# Designing an antibody Fv against a putative pentatricopeptide protein

Target, a putative pentatricopeptide protein from Pentapetalae: MCKEANFSGVETIFSEMSETGFIPDKYVYTSWIAGLCRQGNLVEAFRLKNKMVKEGISPDLFTYSSLIFGLASKGLMVEAQQVFDDMLKRGITPDRHVFGILIRGYYDEGNDVAILGLHDEMRKRGLVITGGKGDGEH

Starting Fv, with heavy (HC) and light (LC) chains each numbered sequentially: VH: QVQLQQSDAELVKPGASVKISCKASGYTSTNKRMHWAKQKPEQGLEWIGYINLDNGDTKYNEKFKGKATLTADKSSSTAYMQLNSLTSEDSAVYFCKRRAREHWGQGTTLTVSS VL: DIQMTQSPASLSVSVGETVTITCRASENIHEILAWYQQKQGKSPQLLVYAADFLADGVPSRFSGSGSGTQYSLKINSLQSEDFGSYYCQHSWNNLTTFGGGTRLEIK

Computed backbone of the complex, before any changes:
């Protein structure tokens, strides 16, 4: 995905874990991927996601949301949308949070058409907060 | 995070022109639009326009056409706003901002005084 | 041009109260609306984008809502740090207009 430069860090850590007999579980992978995405280290985040999959551990909504967040934070909205579409293709149900990540990124770009499409999709899925009509709870 | 650093306050005479700068720095965003807003003392915010730092495209609030000219230097990620034919009505704080970002520029105070 | 009518222009309230500020657009702005908070002498800060999404780090006592032409910002259990000015801003169709602002003062 990105060409950010610290390829050796992940391999070093995995070598150390293997030498000590420690085998990462889903929680370790998802926590690590989230941390890398928050730091903007997308190259390593996708390396970990690939290793996770190679070891038979399926990414879930939290993992996909972290990757989408990392991409959207860098303004890589085409890539963020592709990861979101892949998540849907794999049968993972989006929540309001992951829609919010995409909308924030498209809002920053001024892509009103994409925002409208995401709002429509959220309405169809029942993810819209009601309260903009005059009689709603405040 | 993206940081927006504006040039220092200006004290100028009526009829003059001034050029205010806004430098963007940080690791985030291909969002290249830089917006400008005006706020007179103890008053609300007015949108002036935007410039796309990547290609130079501009859009202006009609109220500010002729008053404000937006330019950019892509290589330094710096936006500029020139204000012409200054009057006391132009005395205000001027902000640069990006759409839907947590922080705006710190503001540049312009005082037009005879 | 789309006009934004923000109300009220000012409020005097006590800590712990609940406040609602409204913005009405002269035409449909399709939820492309943001809310900002501005402390005296400081730059505005984003609270809400796209009508009802909280910006990062904004306390959950803030909430936005609305669609079409009518939008609201609600502040539950007001804290002392919430006093200041509040502005809505539409950005529909790459044009933008700020609401007139609401000054929120301690009673």
């Amino acid at each position: 995905m990105c060409k950010e430069a610290n390829f050796s860090g992940v391999e070093t850590i995995f070598s150390e874990m293997s030498e000590t007999g420690f085998i990462p579980d889903k929680y370790v992978y998802t926590s690590w991927i989230a941390g890398l995405c928050r730091q903007g280290n997308l190259v390593e985040a996708f390396r970990l996601k690939n290793k996770m999959v190679k070891e038979g551990i399926s990414p879930d909504l939290f993992t996909y949301s972290s990757l989408i967040f990392g991409l959207a934070s860098k303004g890589l909205m085409v890539e963020a949308q592709q990861v979101f579409d892949d998540m849907l293709k794999r049968g993972i149900t989006p929540d309001r949070h992951v829609f919010g990540i995409l909308i924030r990124g498209y809002y920053d770009e001024g892509n009103d058409v994409a925002i409208l499409g995401l709002h429509d999709e959220m309405r169809k899925r029942g993810l819209v907060i009601t309260g903009g009509k005059g009689d709603g709870e405040h | 995070q993206v940081q927006l650093q504006q040039s220092d306050a200006e004290l100028v005479k009526p009829g003059a022109s001034v050029k205010i700068s806004c430098k963007a720095s940080g690791y985030t965003s291909t969002n290249k639009r830089m917006h400008w807003a005006k706020q007179k003392p103890e008053q609300g915010l007015e949108w002036i326009g935007y410039i796309n730092l990547d290609n130079g495209d501009t859009k202006y609030n009609e109220k500010f056409k002729g008053k404000a000219t937006l330019t950019a230097d892509k290589s330094s990620s710096t936006a500029y706003m020139q204000l012409n034919s200054l009057t006391s009505e132009d005395s205000a704080v001027y902000f640069c901002k990006r759409r839907a970002r947590e922080h705006w520029g710190q503001g540049t105070t312009l005082t037009v005084s005879s | 041009d789309i006009q934004m009518t923000q109300s009220p222009a000012s409020l005097s309230v006590s800590v712990g109260e609940t406040v609602t500020i409204t913005c009405r657009a002269s035409e449909n702005i399709h939820e492309i609306l943001a809310w900002y908070q501005q402390k005296q002498g400081k730059s505005p800060q984003l609270l809400v984008y796209a009508a009802d999404f909280l910006a990062d780090g904004v306390p959950s006592r803030f909430s936005g809502s609305g669609s079409g032409t009518q939008y609201s910002l609600k502040i539950n259990s007001l804290q002392s740090e919430d006093f200041g000015s509040y502005y809505c801003q539409h950005s529909w169709n790459n044009l933008t207009t700020f609401g007139g602002g609401t000054r929120l003062e301690i009673k």

All structures here were predicted, and all binding outcomes were computed from them rather than measured.

## 1. HC p.Arg101Ala

This CDR-H3 mutation outperformed the starting design in silico. HC Arg101 had formed a salt bridge with target Asp108 but lay near the like-charged target Arg104. Alanine made no steady contact, so relief from repulsion may have outweighed the lost bridge in this setting. The candidate became the best design so far.

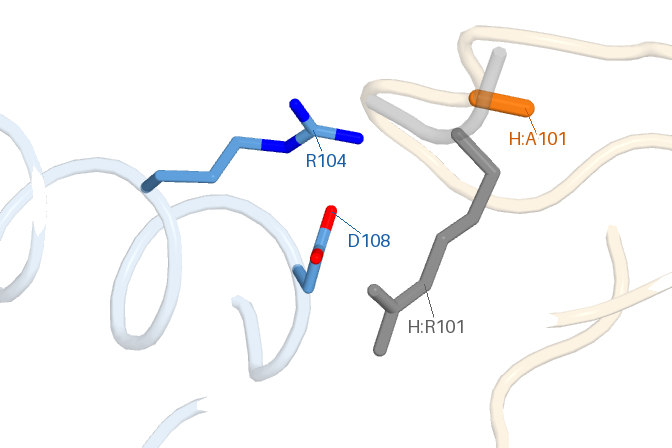
HC p.Arg101Ala beside target Arg104 and Asp108, with the old side chain gray, the new one orange and target residues blue. These views use one predicted model apiece and draw its polar contacts as dashes; the description keeps to bonds found in a majority of the models.

## 2. HC p.Thr28Glu, p.Arg99His and p.Ala100Asn

The candidate scored below the best design so far and was dropped. In CDR-H3, HC Arg99 had paired with target Asp112 and packed against Tyr107, whereas the shorter, mostly neutral histidine only grazed the surface. HC Asn100 stayed against target Tyr107 but lost the backbone hydrogen bond to Arg104. In CDR-H1, HC Glu28 gave up threonine's hold on target Lys74. Any of these losses could have contributed.

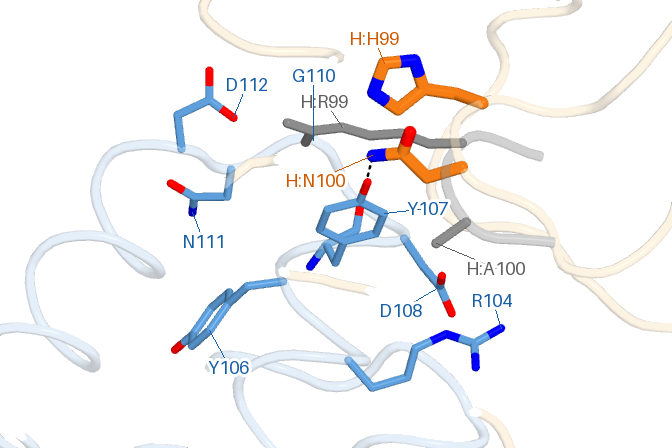
HC p.Arg99His and p.Ala100Asn near target Arg104, Tyr107, Asp108 and Asp112.

## 3. HC p.Asn31Gly

Predicted binding was essentially unchanged, and the mutation was not kept. This CDR-H1 asparagine had only brushed target Asp108 and Glu109, so there was probably little to lose.

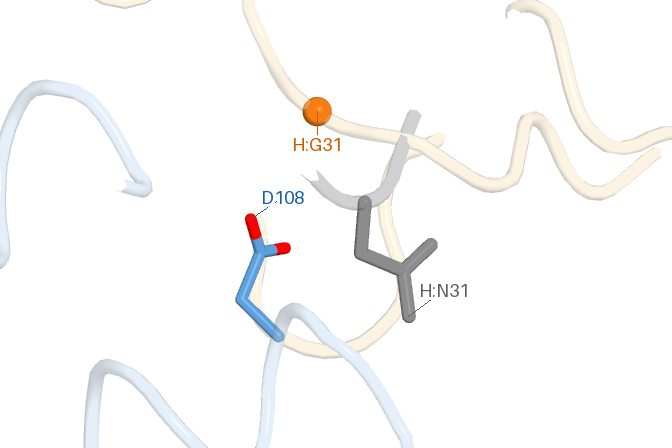
HC p.Asn31Gly near target Asp108, with the old binder laid onto the new pose.

## 4. HC p.Arg99Lys and p.Ala100Pro, LC p.Asp52Ser

Together these made a far poorer predicted binder, which was discarded. HC Lys99 kept a positive charge but not the salt bridge to target Asp112. Both it and HC Pro100 lay against target Asp108 instead of Tyr107, and proline, lacking an amide hydrogen, cannot donate a backbone hydrogen bond. In CDR-L2, LC Ser52 offered target Arg96 hydrogen bonding in place of a salt bridge. The individual costs could not be separated.

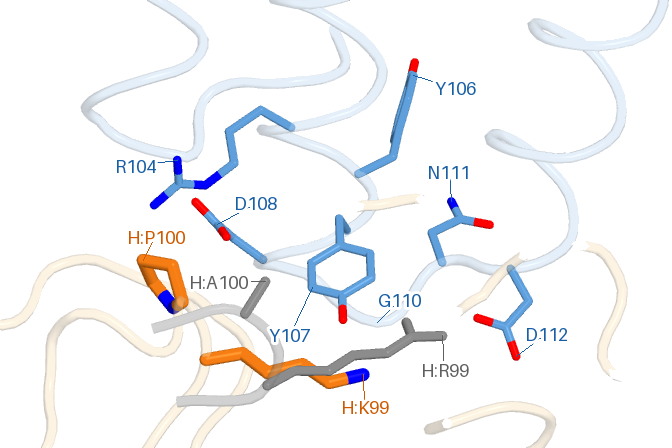
HC p.Arg99Lys and p.Ala100Pro near target Arg104, Tyr107, Asp108 and Asp112.

## 5. HC p.Ser29Tyr, LC p.His30Arg and p.Thr96Glu

This candidate scored level with the best design so far and was set aside. LC Arg30 in CDR-L1 packed against target Leu116 as histidine had. HC position 29 remained peripheral, and LC position 96 in CDR-L3 made no steady contact with either side chain.

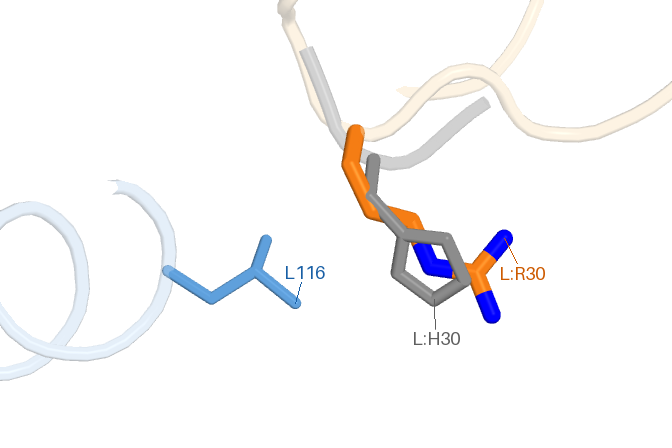
LC p.His30Arg beside target Leu116.

## 6. HC p.Ala101Arg, LC p.Asp56Ser and p.Thr96Glu

The combination scored above the best design so far, and all three mutations were carried forward. The restored HC Arg101 bridged to target Asp108 again and packed against Arg104 despite their like charges. HC Arg33 gained a backbone hydrogen bond with target Asp108 and contact with Glu109, while LC Ala50 bonded to Tyr107.

Neither LC position 56 in CDR-L2 nor 96 held a steady contact before or after. Yet these were now the only differences from the start, suggesting that they acted indirectly, perhaps through loop conformation or charge. Whether arginine suited HC position 101 may therefore have depended on its surroundings.

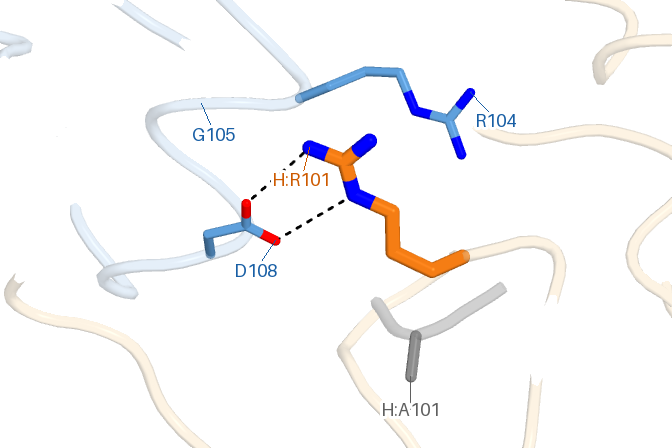
HC p.Ala101Arg beside target Arg104, Gly105 and Asp108.

## 7. HC p.Thr28Arg, p.Arg99Asn and p.Glu102Asp

These mutations were expected to reduce affinity sharply and were not retained. Neutral HC Asn99 still contacted target Tyr107 but could not form the salt bridge with Asp112. HC Asp102 preserved glutamate's pairing with target Arg104, and HC position 28 stayed marginal. The pose shifted, and HC Arg33 lost target residues 108–110. The missing Asp112 bridge was a plausible cause, though not an isolated one.

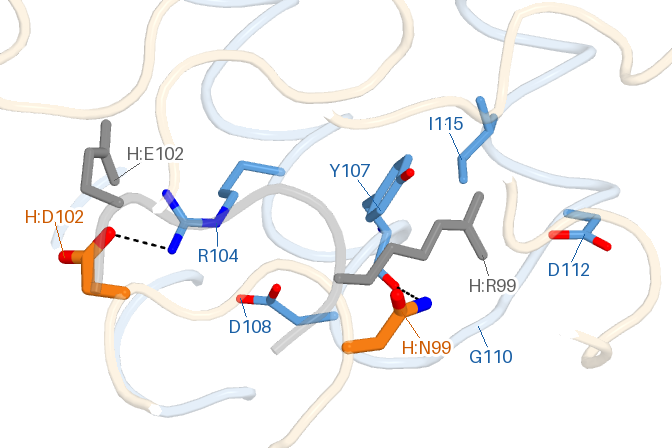
HC p.Arg99Asn and p.Glu102Asp near target Arg104, Tyr107 and Asp112.

## 8. HC p.Thr28Asp and p.Arg101Ser, LC p.Asp52Ser

The candidate underperformed in silico, leaving candidate 6 in place. HC Ser101 lacked the salt bridge to target Asp108. LC Ser52 hydrogen-bonded to target Arg96 but lost aspartate's charge pairing and its packing against Ile129. HC Asp28 hardly reached the target, making the lost charge pairs the likelier explanation.

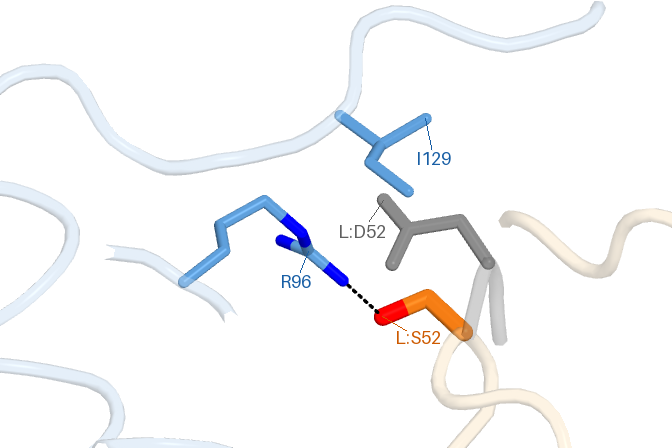
LC p.Asp52Ser beside target Arg96 and Ile129.

## 9. HC p.Asn31Arg, LC p.Glu31His and p.Ala50Val

The result was a poorer predicted binder, and it was dropped. LC His31 in CDR-L1 packed against target His119, and LC Val50 in CDR-L2 against Tyr107 and His119. However, the pose shifted, and both HC Arg31 and HC Arg33 lost contact around target Glu109. Added bulk on the light-chain side may have displaced the heavy chain.

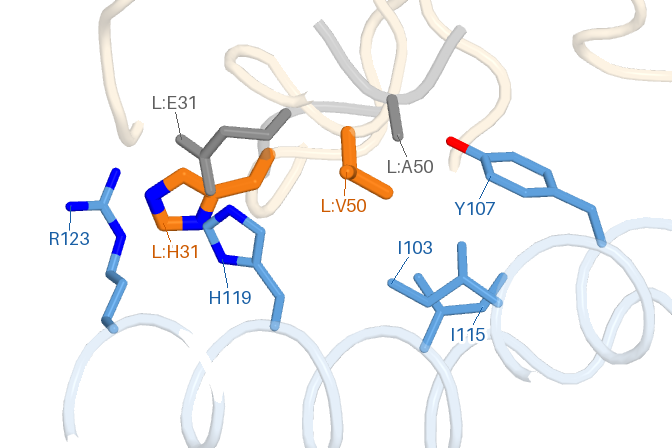
LC p.Ala50Val and p.Glu31His near target Tyr107, Ile115, His119 and Arg123.

## 10. LC p.Tyr49Trp

This framework mutation neither raised nor lowered the score appreciably and was not adopted. Tyrosine had packed against target Arg104, and tryptophan also covered Gly100, Ile103 and Tyr107. The larger ring fitted along the helix, but the extra contact brought no predicted gain.

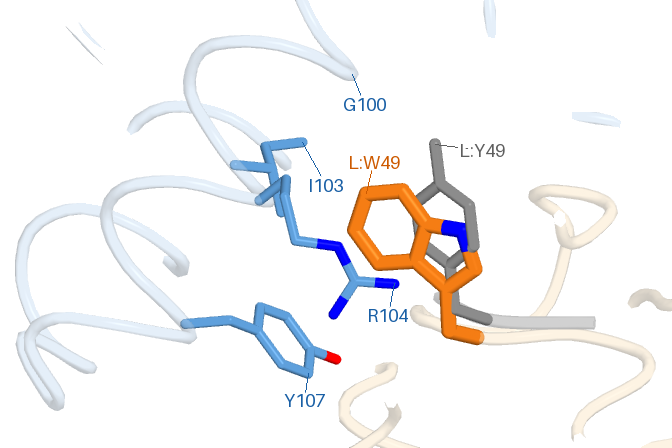
LC p.Tyr49Trp against target Gly100, Ile103, Arg104 and Tyr107.

## 11. HC p.Ala100Trp

On its own, this mutation scored far below the best design so far and was discarded. Alanine had rested against target Tyr107 while its backbone bonded to Arg104. Tryptophan contacted Tyr107 but lost the bond to Arg104, and HC Arg33 left target residues 108–110. The site probably had room for only a small side chain, consistent with the candidates carrying asparagine or proline here.

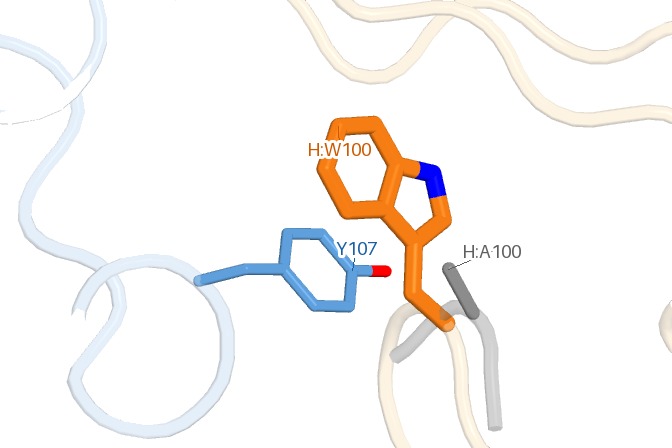
HC p.Ala100Trp beside target Tyr107.

## 12. LC p.Glu31Lys

The charge reversal left predicted affinity about the same and was not kept. Glutamate had only skirted target Tyr107, His119 and Arg123, and lysine packed against His119. Charge seemed to matter little at this edge of the interface.

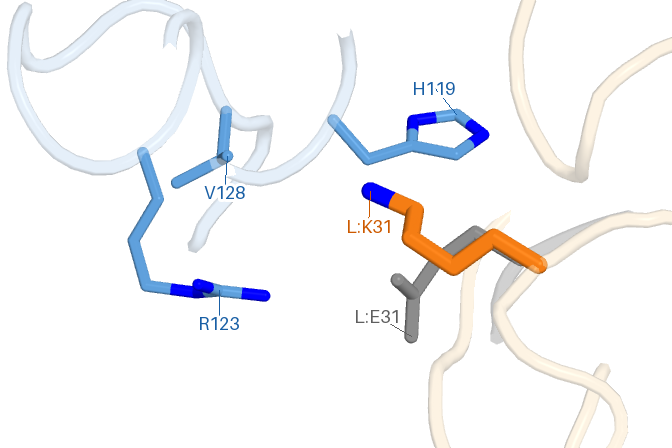
LC p.Glu31Lys near target His119, Arg123 and Val128.

## 13. HC p.Thr30Lys

The candidate performed comparably in silico, so candidate 6 remained the reference. This CDR-H1 position traded packing against target Gly75 for packing against neighboring Leu76, apparently an even exchange.

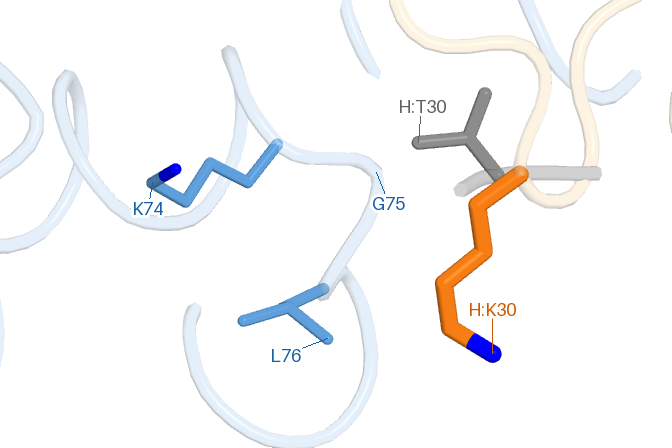
HC p.Thr30Lys near target Lys74, Gly75 and Leu76.

## 14. HC p.Arg33Asn, LC p.Leu33Pro and p.Asp52Ser

This set was expected to reduce affinity and was dropped. HC Asn33 in CDR-H1 kept none of arginine's contacts with target residues 108–110, LC Pro33 in CDR-L1 lost a faint contact with Tyr107, and LC Ser52 again lacked the salt bridge to Arg96. The pose shifted, separating HC Arg98 from target Asp108 and HC Ala100 from Arg104 and Tyr107. New hydrogen bonds from HC Asn31 and HC Arg101 apparently did not compensate.

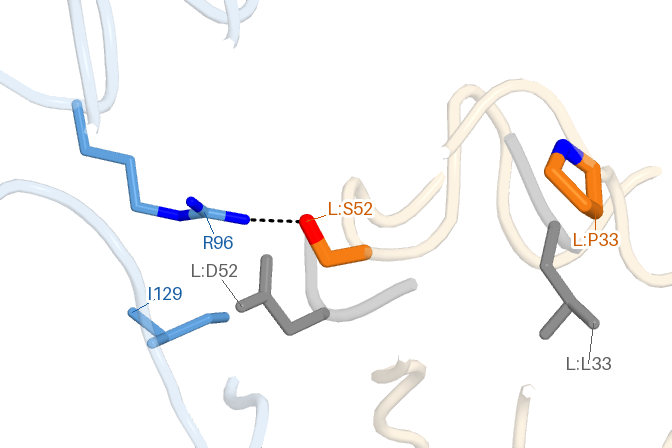
LC p.Asp52Ser and p.Leu33Pro, shown with target Arg96 and Ile129.

## 15. LC p.Tyr49Phe, p.Phe53Tyr and p.Asn94His

The score matched that of the best design so far, which was retained. LC Phe49 still packed against target Arg104, suggesting that the hydroxyl was dispensable. LC Tyr53 in CDR-L2 kept phenylalanine's packing against target Arg96, Gly100, Ile103 and Met122 and added hydrogen bonds to the target backbone. LC His94 in CDR-L3 remained peripheral. HC Arg33 lost its contacts here too, so that loss did not always bring a lower score.

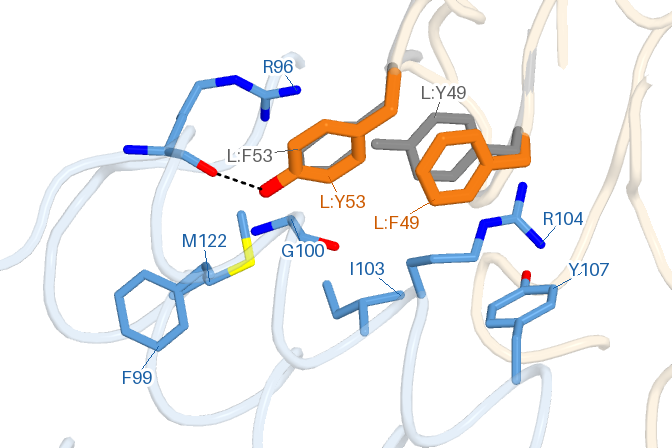
LC p.Phe53Tyr and p.Tyr49Phe near target Arg96, Gly100, Ile103, Arg104 and Met122.

## 16. LC p.Tyr49Gly

This single mutation gave a far poorer predicted binder and was not carried forward. Glycine lost the packing against target Arg104, and CDR-H1 contacts with residues 108–110 thinned. Since tryptophan and phenylalanine had both been tolerated, the important feature was probably an aromatic ring lying against the arginine.

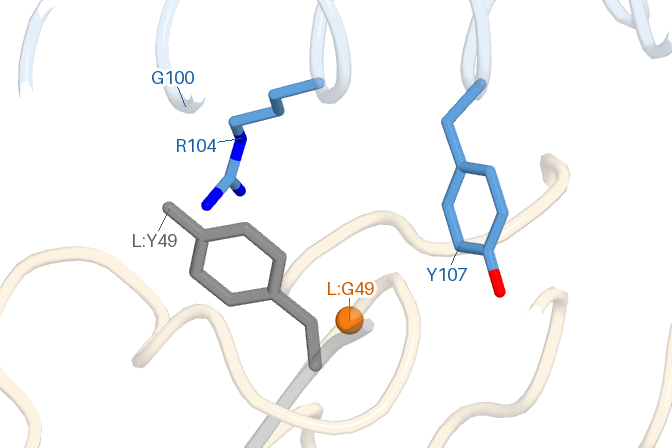
LC p.Tyr49Gly near target Gly100, Arg104 and Tyr107.

## 17. HC p.Thr30Gly

Predicted binding held steady, and the mutation was not adopted. Glycine gave up the contact with target Gly75. Like the lysine result, this suggested that the position contributed little.

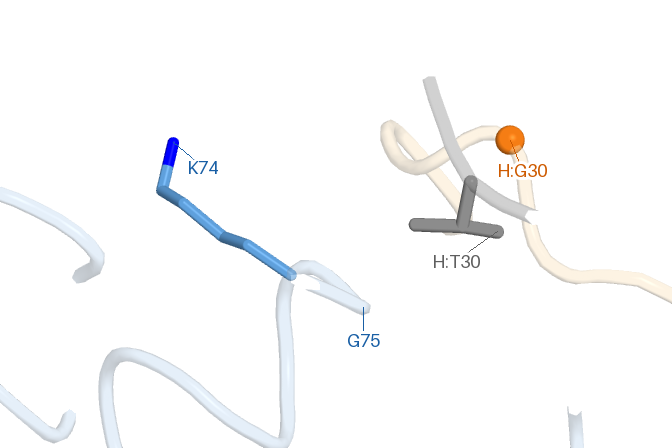
HC p.Thr30Gly near target Lys74 and Gly75.

## The resulting design

Candidate 6 was the best overall, scoring far above the start with a confidently predicted interface. It differed from the start only by LC p.Asp56Ser and p.Thr96Glu, whose benefit direct contacts did not explain.

Its sequence: VH: QVQLQQSDAELVKPGASVKISCKASGYTSTNKRMHWAKQKPEQGLEWIGYINLDNGDTKYNEKFKGKATLTADKSSSTAYMQLNSLTSEDSAVYFCKRRAREHWGQGTTLTVSS VL: DIQMTQSPASLSVSVGETVTITCRASENIHEILAWYQQKQGKSPQLLVYAADFLASGVPSRFSGSGSGTQYSLKINSLQSEDFGSYYCQHSWNNLETFGGGTRLEIK

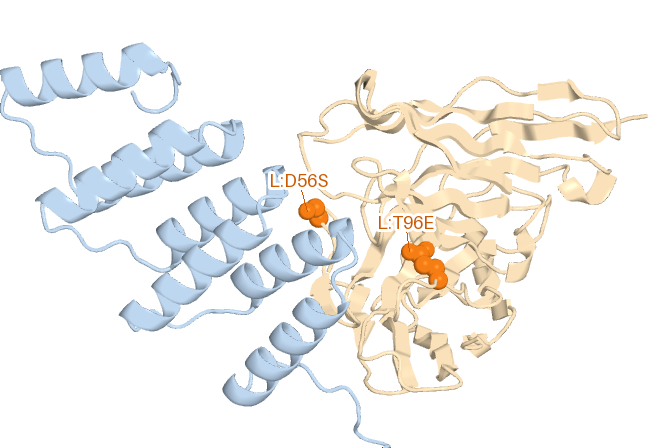
The final complex, with the target pale blue, the binder pale orange and side chains differing from the start as orange spheres.

## What the target wants from a binder

The predictions favored a binder centered on the target helix bearing Arg104, Tyr107 and Asp108. The clearest preferences, each shown by a single mutation, were an aromatic ring at LC 49 against target Arg104 and a small residue at HC 100 against target Tyr107.

Complementary charges surrounded this center: HC Arg99 with target Asp112, HC Arg98 and HC Arg101 with target Asp108, HC Glu102 with target Arg104, and LC Asp52 with target Arg96. Every candidate replacing HC Arg99 or LC Asp52 scored lower, although each carried other mutations, while the value of HC Arg101 appeared to depend on context. An aromatic residue at LC 53 covered target Ile103 and Met122, and LC Ile32 and LC Trp92, never varied, covered target Ile115 and Leu116.

HC 30, HC 31 and LC 31 tolerated single substitutions without predicted gain. The predictions argued against bulk at HC 100, removing the ring at LC 49, and giving up the charge pairs with target Asp112 and Arg96, and they did not reward extra contact for its own sake.